Scientist: The target is O-acetyl-ADP-ribose deacetylase, also called Regulator of RNase III: MVDVTVTPEPVTELPDNTIFVFGSNKAGFHGGGAARYAHQHFGAEWGVGDGATGRCYAIDTMSGWEEMRAAVERFLAYAAEHPDLTFWVSRLGTGIAGYPVTEVASLFTHHGDNVVLPASFQTH

The starting binder is a nanobody: EVQLQESGGGLVQAGGSLRLSCAASGRTSSIAVMGWFRQAPGKEREFVAEIVLIGGTTYYADSVKGRFTISRDNAKNTVYLQMNSLKPEDTAVYYCAAEEDVPTDDAYWGQGTQVTVSS

Where do they meet?

Colleague: Mostly on the target's loops. All structures and outcomes here come from computation, with no measurement behind them. Numbering runs sequentially along each chain, without an antibody scheme.

Target Ile96 is surrounded by the binder's framework residues Phe37 and Trp109 and its CDR3 residues Ala97, Glu99 and Ala107. CDR2 lies against target Ala27, Phe29 and Gly31, while CDR3 also reaches target Pro10, Gly33, Arg91 and the helix bearing Ala34, Arg36 and Tyr37.

Scientist: What does T57I do in CDR2?

Colleague: With T57I, predicted binding is stronger, and this variant becomes the running best. Binder Thr57 only grazes target Trp46, whereas isoleucine rests against it. Trading a hydroxyl for more hydrocarbon probably suits the broad indole ring.

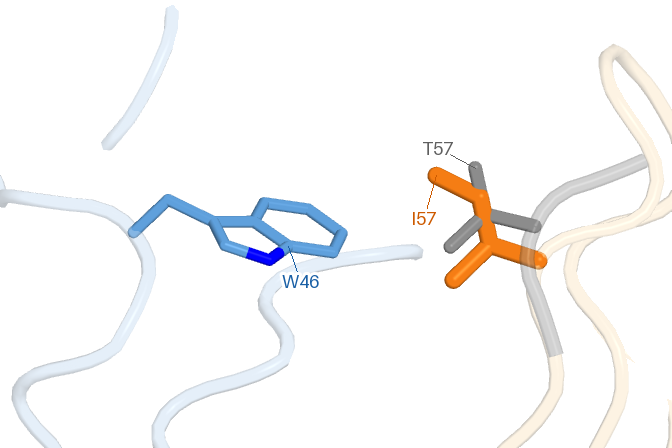
The binder's T57I mutation, with the old side chain in gray, the new one in orange and target Trp46 in blue. Each close-up shows one of several predicted models, with close polar atoms joined by dashes; a bond that most other predictions lack is treated as absent in the text.

Scientist: And V102S, in CDR3?

Colleague: V102S ranks better and is carried forward. Valine and serine both just brush target Gly33 and Ala34. Elsewhere, binder Glu99 gains contact with target Gly33, but binder Thr104 loses its backbone hydrogen bond to target Ala34, and binder Asp105 lets go of target Arg91. The loop seems to settle differently, though these contacts don't explain the gain.

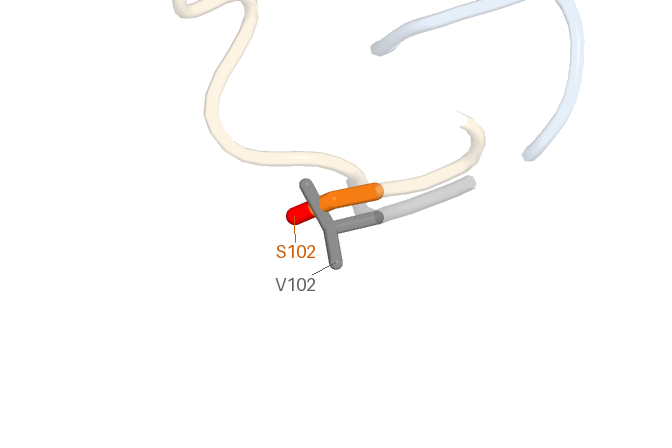
Close-up of the binder's V102S mutation.

Scientist: What about P103W, next door?

Colleague: P103W makes predicted binding far weaker. Binder Pro103 nestles against target Pro10 and Tyr37, and with tryptophan there the nanobody cannot be placed reliably. The large ring may not fit, or the loop may miss proline's rigidity, but there are no dependable new contacts to judge by.

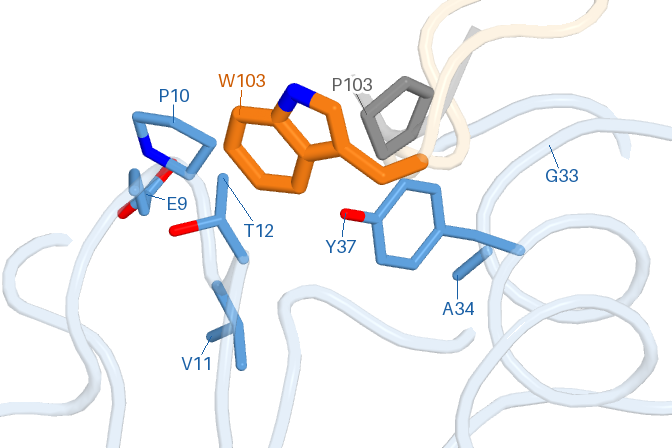
P103W, shown with target residues including Pro10, Val11, Ala34 and Tyr37.

Scientist: How does E100N fare?

Colleague: E100N ranks about the same, so the running best keeps Glu100. Either residue forms a hydrogen bond from its own backbone to that of target Gly33. The side chain takes no part in that bond, which is probably why shortening it and removing its charge matters little.

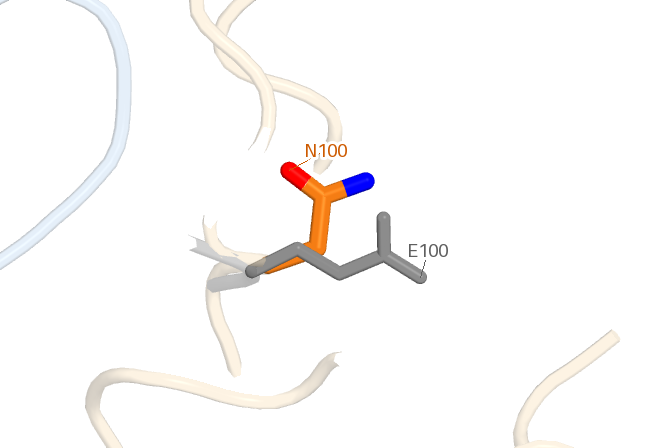
Close-up of the binder's E100N mutation.

Scientist: Back at position 103, what happens with P103N?

Colleague: The modelled interaction gets weaker with P103N, so proline stays. Asparagine retains the contacts with target Pro10 and Tyr37, adds one with target Ala34 and hydrogen bonds to the backbone of target Val11. Added contacts therefore don't guarantee a better design. Since both replacements do worse, I infer that proline's constrained backbone helps shape CDR3.

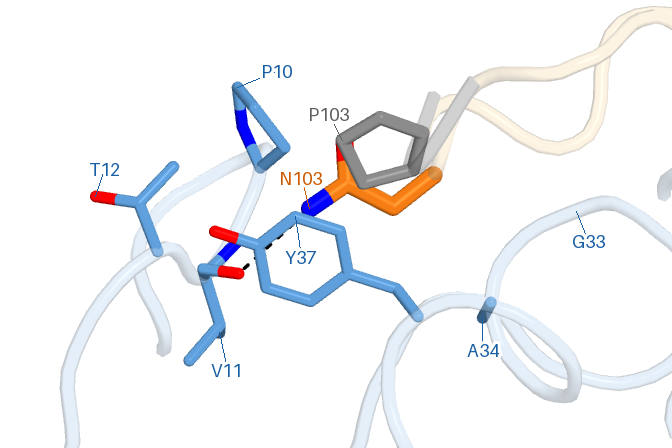
P103N among target Pro10, Val11, Thr12, Gly33, Ala34 and Tyr37.

Scientist: What comes of I54T in CDR2?

Colleague: I54T leaves predicted binding essentially unchanged and is not kept. Both isoleucine and threonine make only glancing contact with target Arg36, so this position appears to contribute little to the interface.

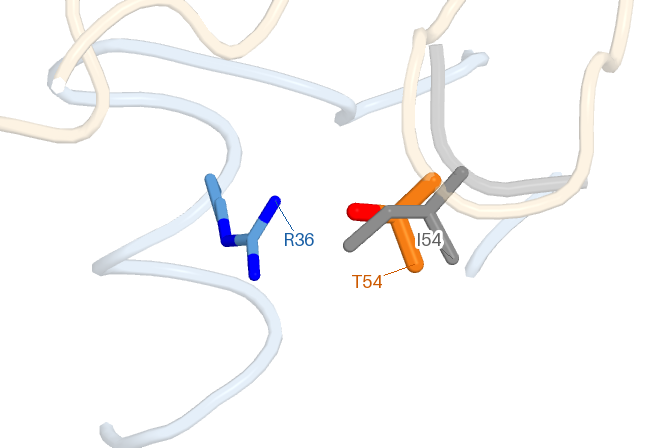
I54T beside target Arg36.

Scientist: And I57P?

Colleague: I57P ranks about level with the running best, which retains Ile57. That isoleucine now lies against both target Phe29 and Trp46, while proline touches just Trp46. Taken with the original threonine, this suggests that nonpolar contact with the tryptophan is what counts, and that more than one shape can supply it.

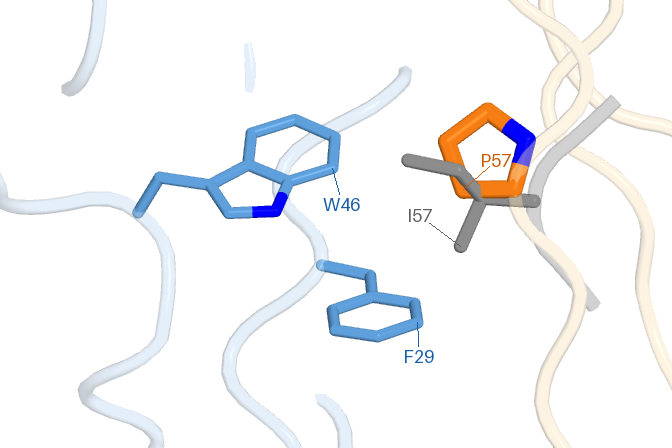
I57P with target Phe29 and Trp46.

Scientist: What does S102A do?

Colleague: S102A makes no appreciable difference to the modelled interaction, and serine stays. Alanine, like serine, merely skims target Gly33 and Ala34. Binder Thr104 regains its backbone bond to target Ala34, and binder Asp105 gains hydrogen bonds to target Ser90 and the Arg91 backbone, with no net benefit. Serine's hydroxyl thus seems dispensable, and its advantage over valine may lie in being small and unbranched.

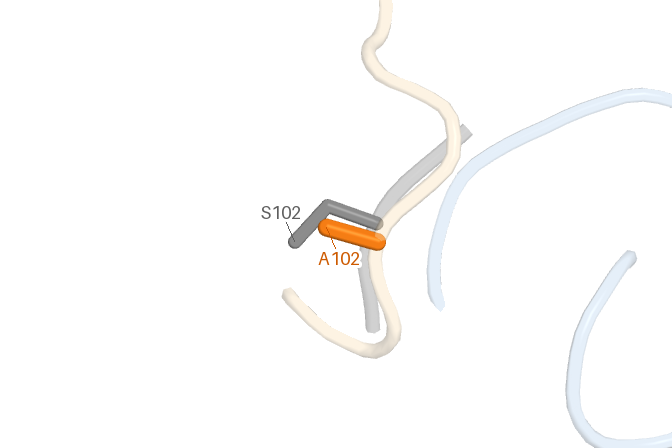
Close-up of the binder's S102A mutation.

Scientist: How about A107Y, further along CDR3?

Colleague: A107Y ranks far worse and is dropped. Binder Ala107 sits against target Gly95 and Ile96, while the tyrosine variant yields no trustworthy arrangement of the complex. A methyl group can lie very close to a glycine-containing loop, and a phenol ring probably cannot fit in the same space.

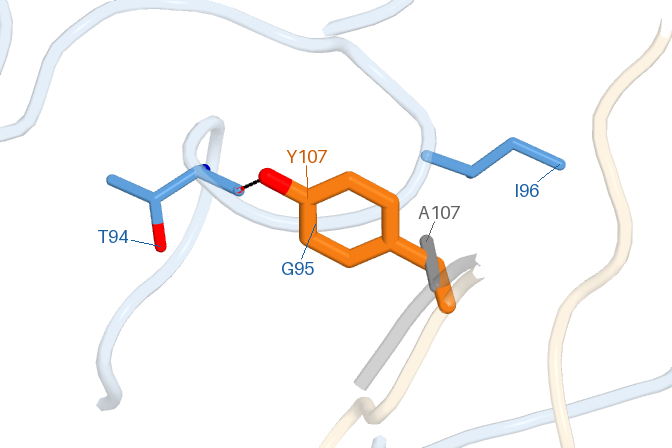
A107Y next to target Thr94, Gly95 and Ile96.

Scientist: What is the effect of D101E?

Colleague: Predicted binding is stronger with D101E, which joins the running best. Binder Asp101 forms a salt bridge with target Arg36 in the starting design, but by this stage it only rests against that arginine. Glutamate keeps the contact and restores the bridge. The charge is the same, so the extra methylene probably helps by bringing the carboxylate within reach.

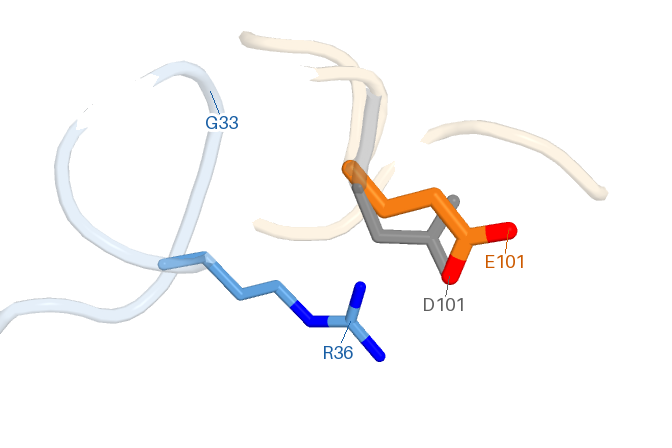
D101E with target Gly33 and Arg36.

Scientist: And Y59R, in CDR2?

Colleague: Y59R ranks worse, so tyrosine remains. Binder Tyr59 lies across target Asn25, Ala27 and Phe29, and arginine loses the Ala27 contact.

Other contacts shift too. Binder Ala32 meets target Arg36, binder Glu44 hydrogen bonds to target Tyr99, and binder Glu50 trades its hydrogen bond with target Asn25 for contact with Phe29. Binder Phe47 and Val52 part from target Met62 and Gly31, respectively. A positive charge may suit this largely nonpolar patch poorly, though its effect can't be separated from those wider shifts.

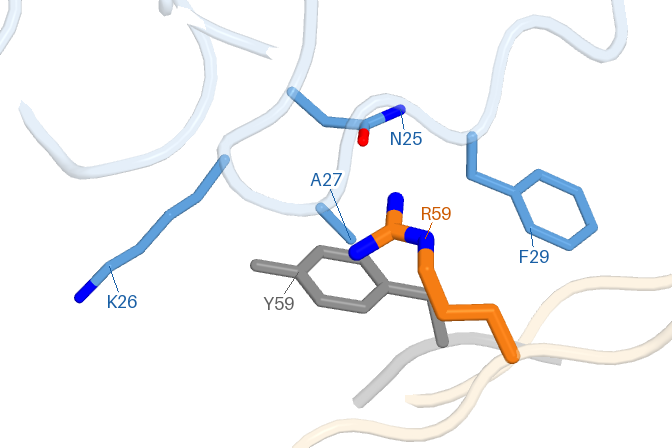
Y59R with target Asn25, Lys26, Ala27 and Phe29.

Scientist: What happens with V52I?

Colleague: The modelled interaction gets stronger, making the V52I variant the running best. Binder Val52 touches only target Gly31, whereas isoleucine also reaches target Phe29 and Trp46. One added carbon appears to fill space beside the same aromatic pair that binder Ile57 covers.

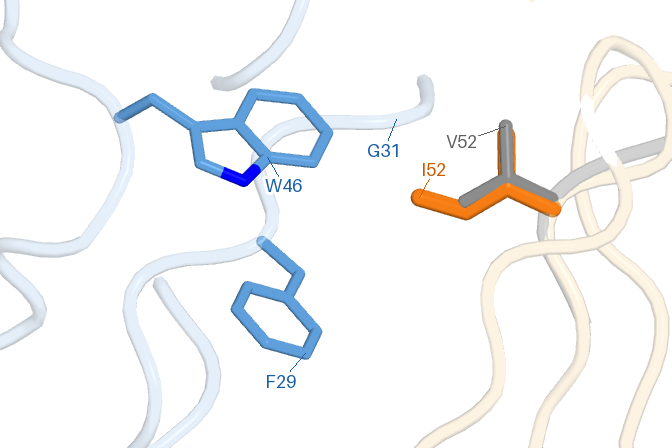
V52I with target Phe29, Gly31 and Trp46.

Scientist: How does D105L turn out?

Colleague: D105L weakens predicted binding and is set aside. In the running best, binder Asp105 lies against target Gly33 and Ala34 and hydrogen bonds to the Ala34 backbone. Leucine contacts target Ala34 and Arg91, without that bond. Binder Glu99 also gains contact with target Gly33, while binder Thr104 loses target Pro10. Either the missing bond or leucine's nonpolar bulk could be responsible, and this variant alone can't distinguish them.

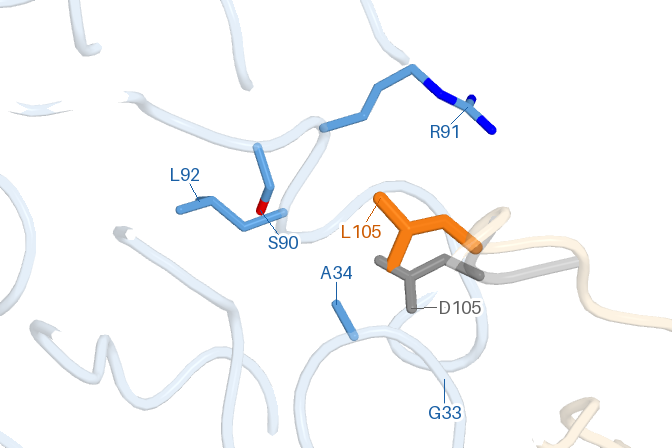
D105L among target Gly33, Ala34, Ser90, Arg91 and Leu92.

Scientist: What about A98Y, near the base of CDR3?

Colleague: The A98Y variant ranks far worse, and alanine stays. Binder Ala98 is only just in touch with target Ile96, and tyrosine finds no consistent partner on the target. Binder Ile31 gains contact with target Arg36, and target Gly33 picks up a contact with binder Glu99 and a backbone bond with binder Ser102. However, binder Arg45 loses its hydrogen bond to the backbone of target Gly98, and binder Ile52 leaves target Phe29. The ring may disturb the nanobody's own packing and change how it sits.

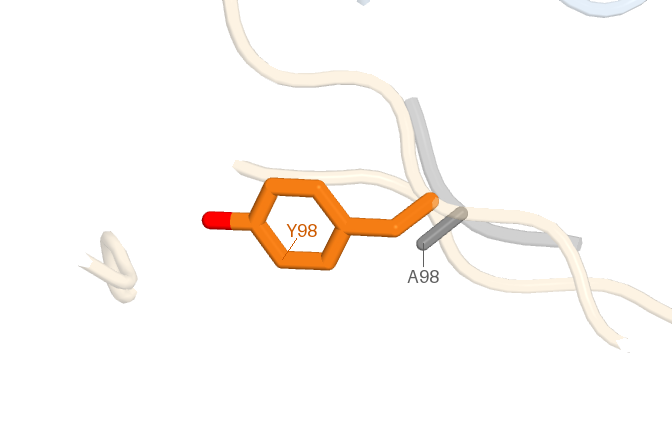
Close-up of the binder's A98Y mutation.

Scientist: Returning to position 59, what does Y59L do?

Colleague: Predicted binding holds about steady with Y59L, so the running best keeps tyrosine. Leucine covers the same target residues, Asn25, Ala27 and Phe29. Set beside the arginine result, this suggests that a sizeable uncharged side chain is enough, with no need for the aromatic ring or its hydroxyl.

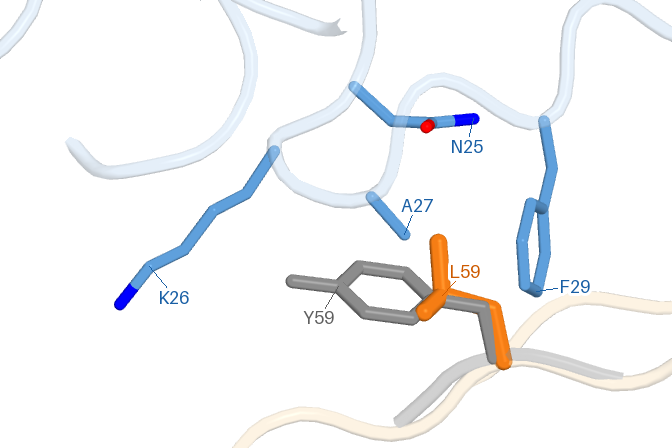
Y59L with target Asn25, Lys26, Ala27 and Phe29.

Scientist: And D105G?

Colleague: D105G ranks much the same and is not adopted. Glycine gives up aspartate's close contacts and its hydrogen bond to target Ala34, and only grazes target Gly33 and Gly95. That bond therefore seems expendable, which makes nonpolar bulk the likelier reason that leucine does worse.

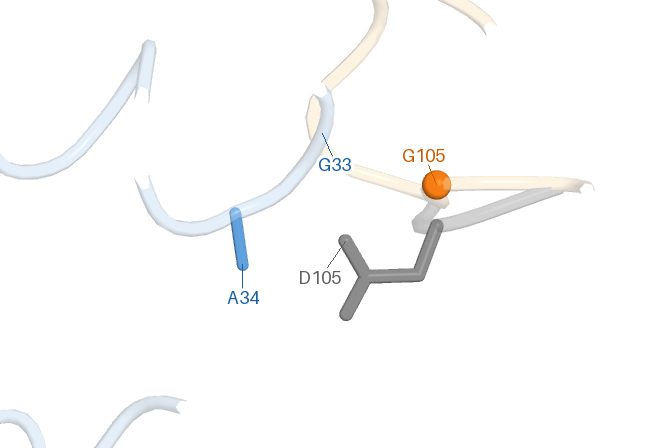
D105G beside target Gly33 and Ala34.

Scientist: What does I52Q do?

Colleague: With I52Q the modelled interaction gets weaker, so isoleucine stays. Glutamine keeps the contact with target Gly31 but loses Phe29 and Trp46. Valine misses those rings as well, so the position seems to need both sufficient reach and a nonpolar surface.

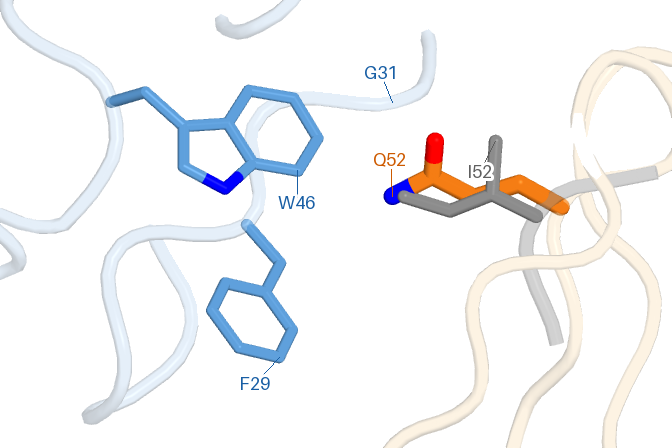
I52Q with target Phe29, Gly31 and Trp46.

Scientist: Which design is best overall?

Colleague: The one carrying V52I, T57I, D101E and V102S: EVQLQESGGGLVQAGGSLRLSCAASGRTSSIAVMGWFRQAPGKEREFVAEIILIGGITYYADSVKGRFTISRDNAKNTVYLQMNSLKPEDTAVYYCAAEEESPTDDAYWGQGTQVTVSS

It ranks far better than the starting nanobody, and its interface is predicted with confidence.

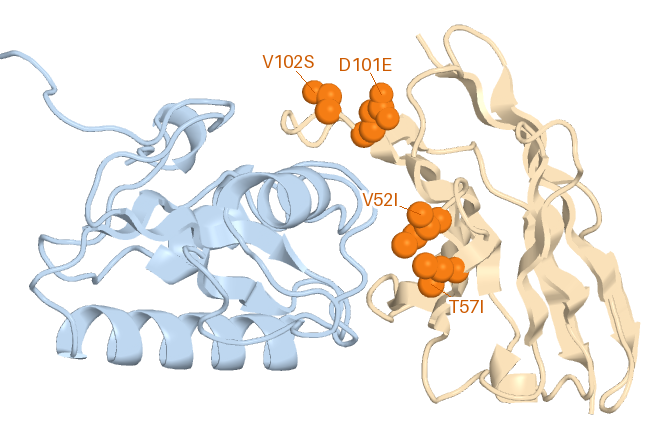
The whole final complex, with the target in pale blue, the binder in pale orange and the side chains changed by V52I, T57I, D101E and V102S as orange spheres.

Scientist: So what does this target want from a binder?

Colleague: The predictions favor nonpolar cover for target Phe29 and Trp46, from isoleucine at binder position 52 and isoleucine or proline at 57. Beside them, tyrosine or leucine at 59 spans target Asn25, Ala27 and Phe29. In CDR3, they favor glutamate at 101 to reach target Arg36, a small residue at 102, and proline at 103 against target Pro10 and Tyr37.

Target Ile96 stays enclosed by binder Phe37, Ala97, Glu99, Ala107 and Trp109, although of these only position 107 is varied. The replacements at binder positions 54 and 100 are tolerated, the latter probably because it meets the target through its backbone.

The predictions argue against glutamine at binder position 52, arginine at 59, leucine at 105 and replacing Pro103. Above all, they disfavor large aromatic side chains at 98, 103 and 107, where the compact originals rank far better.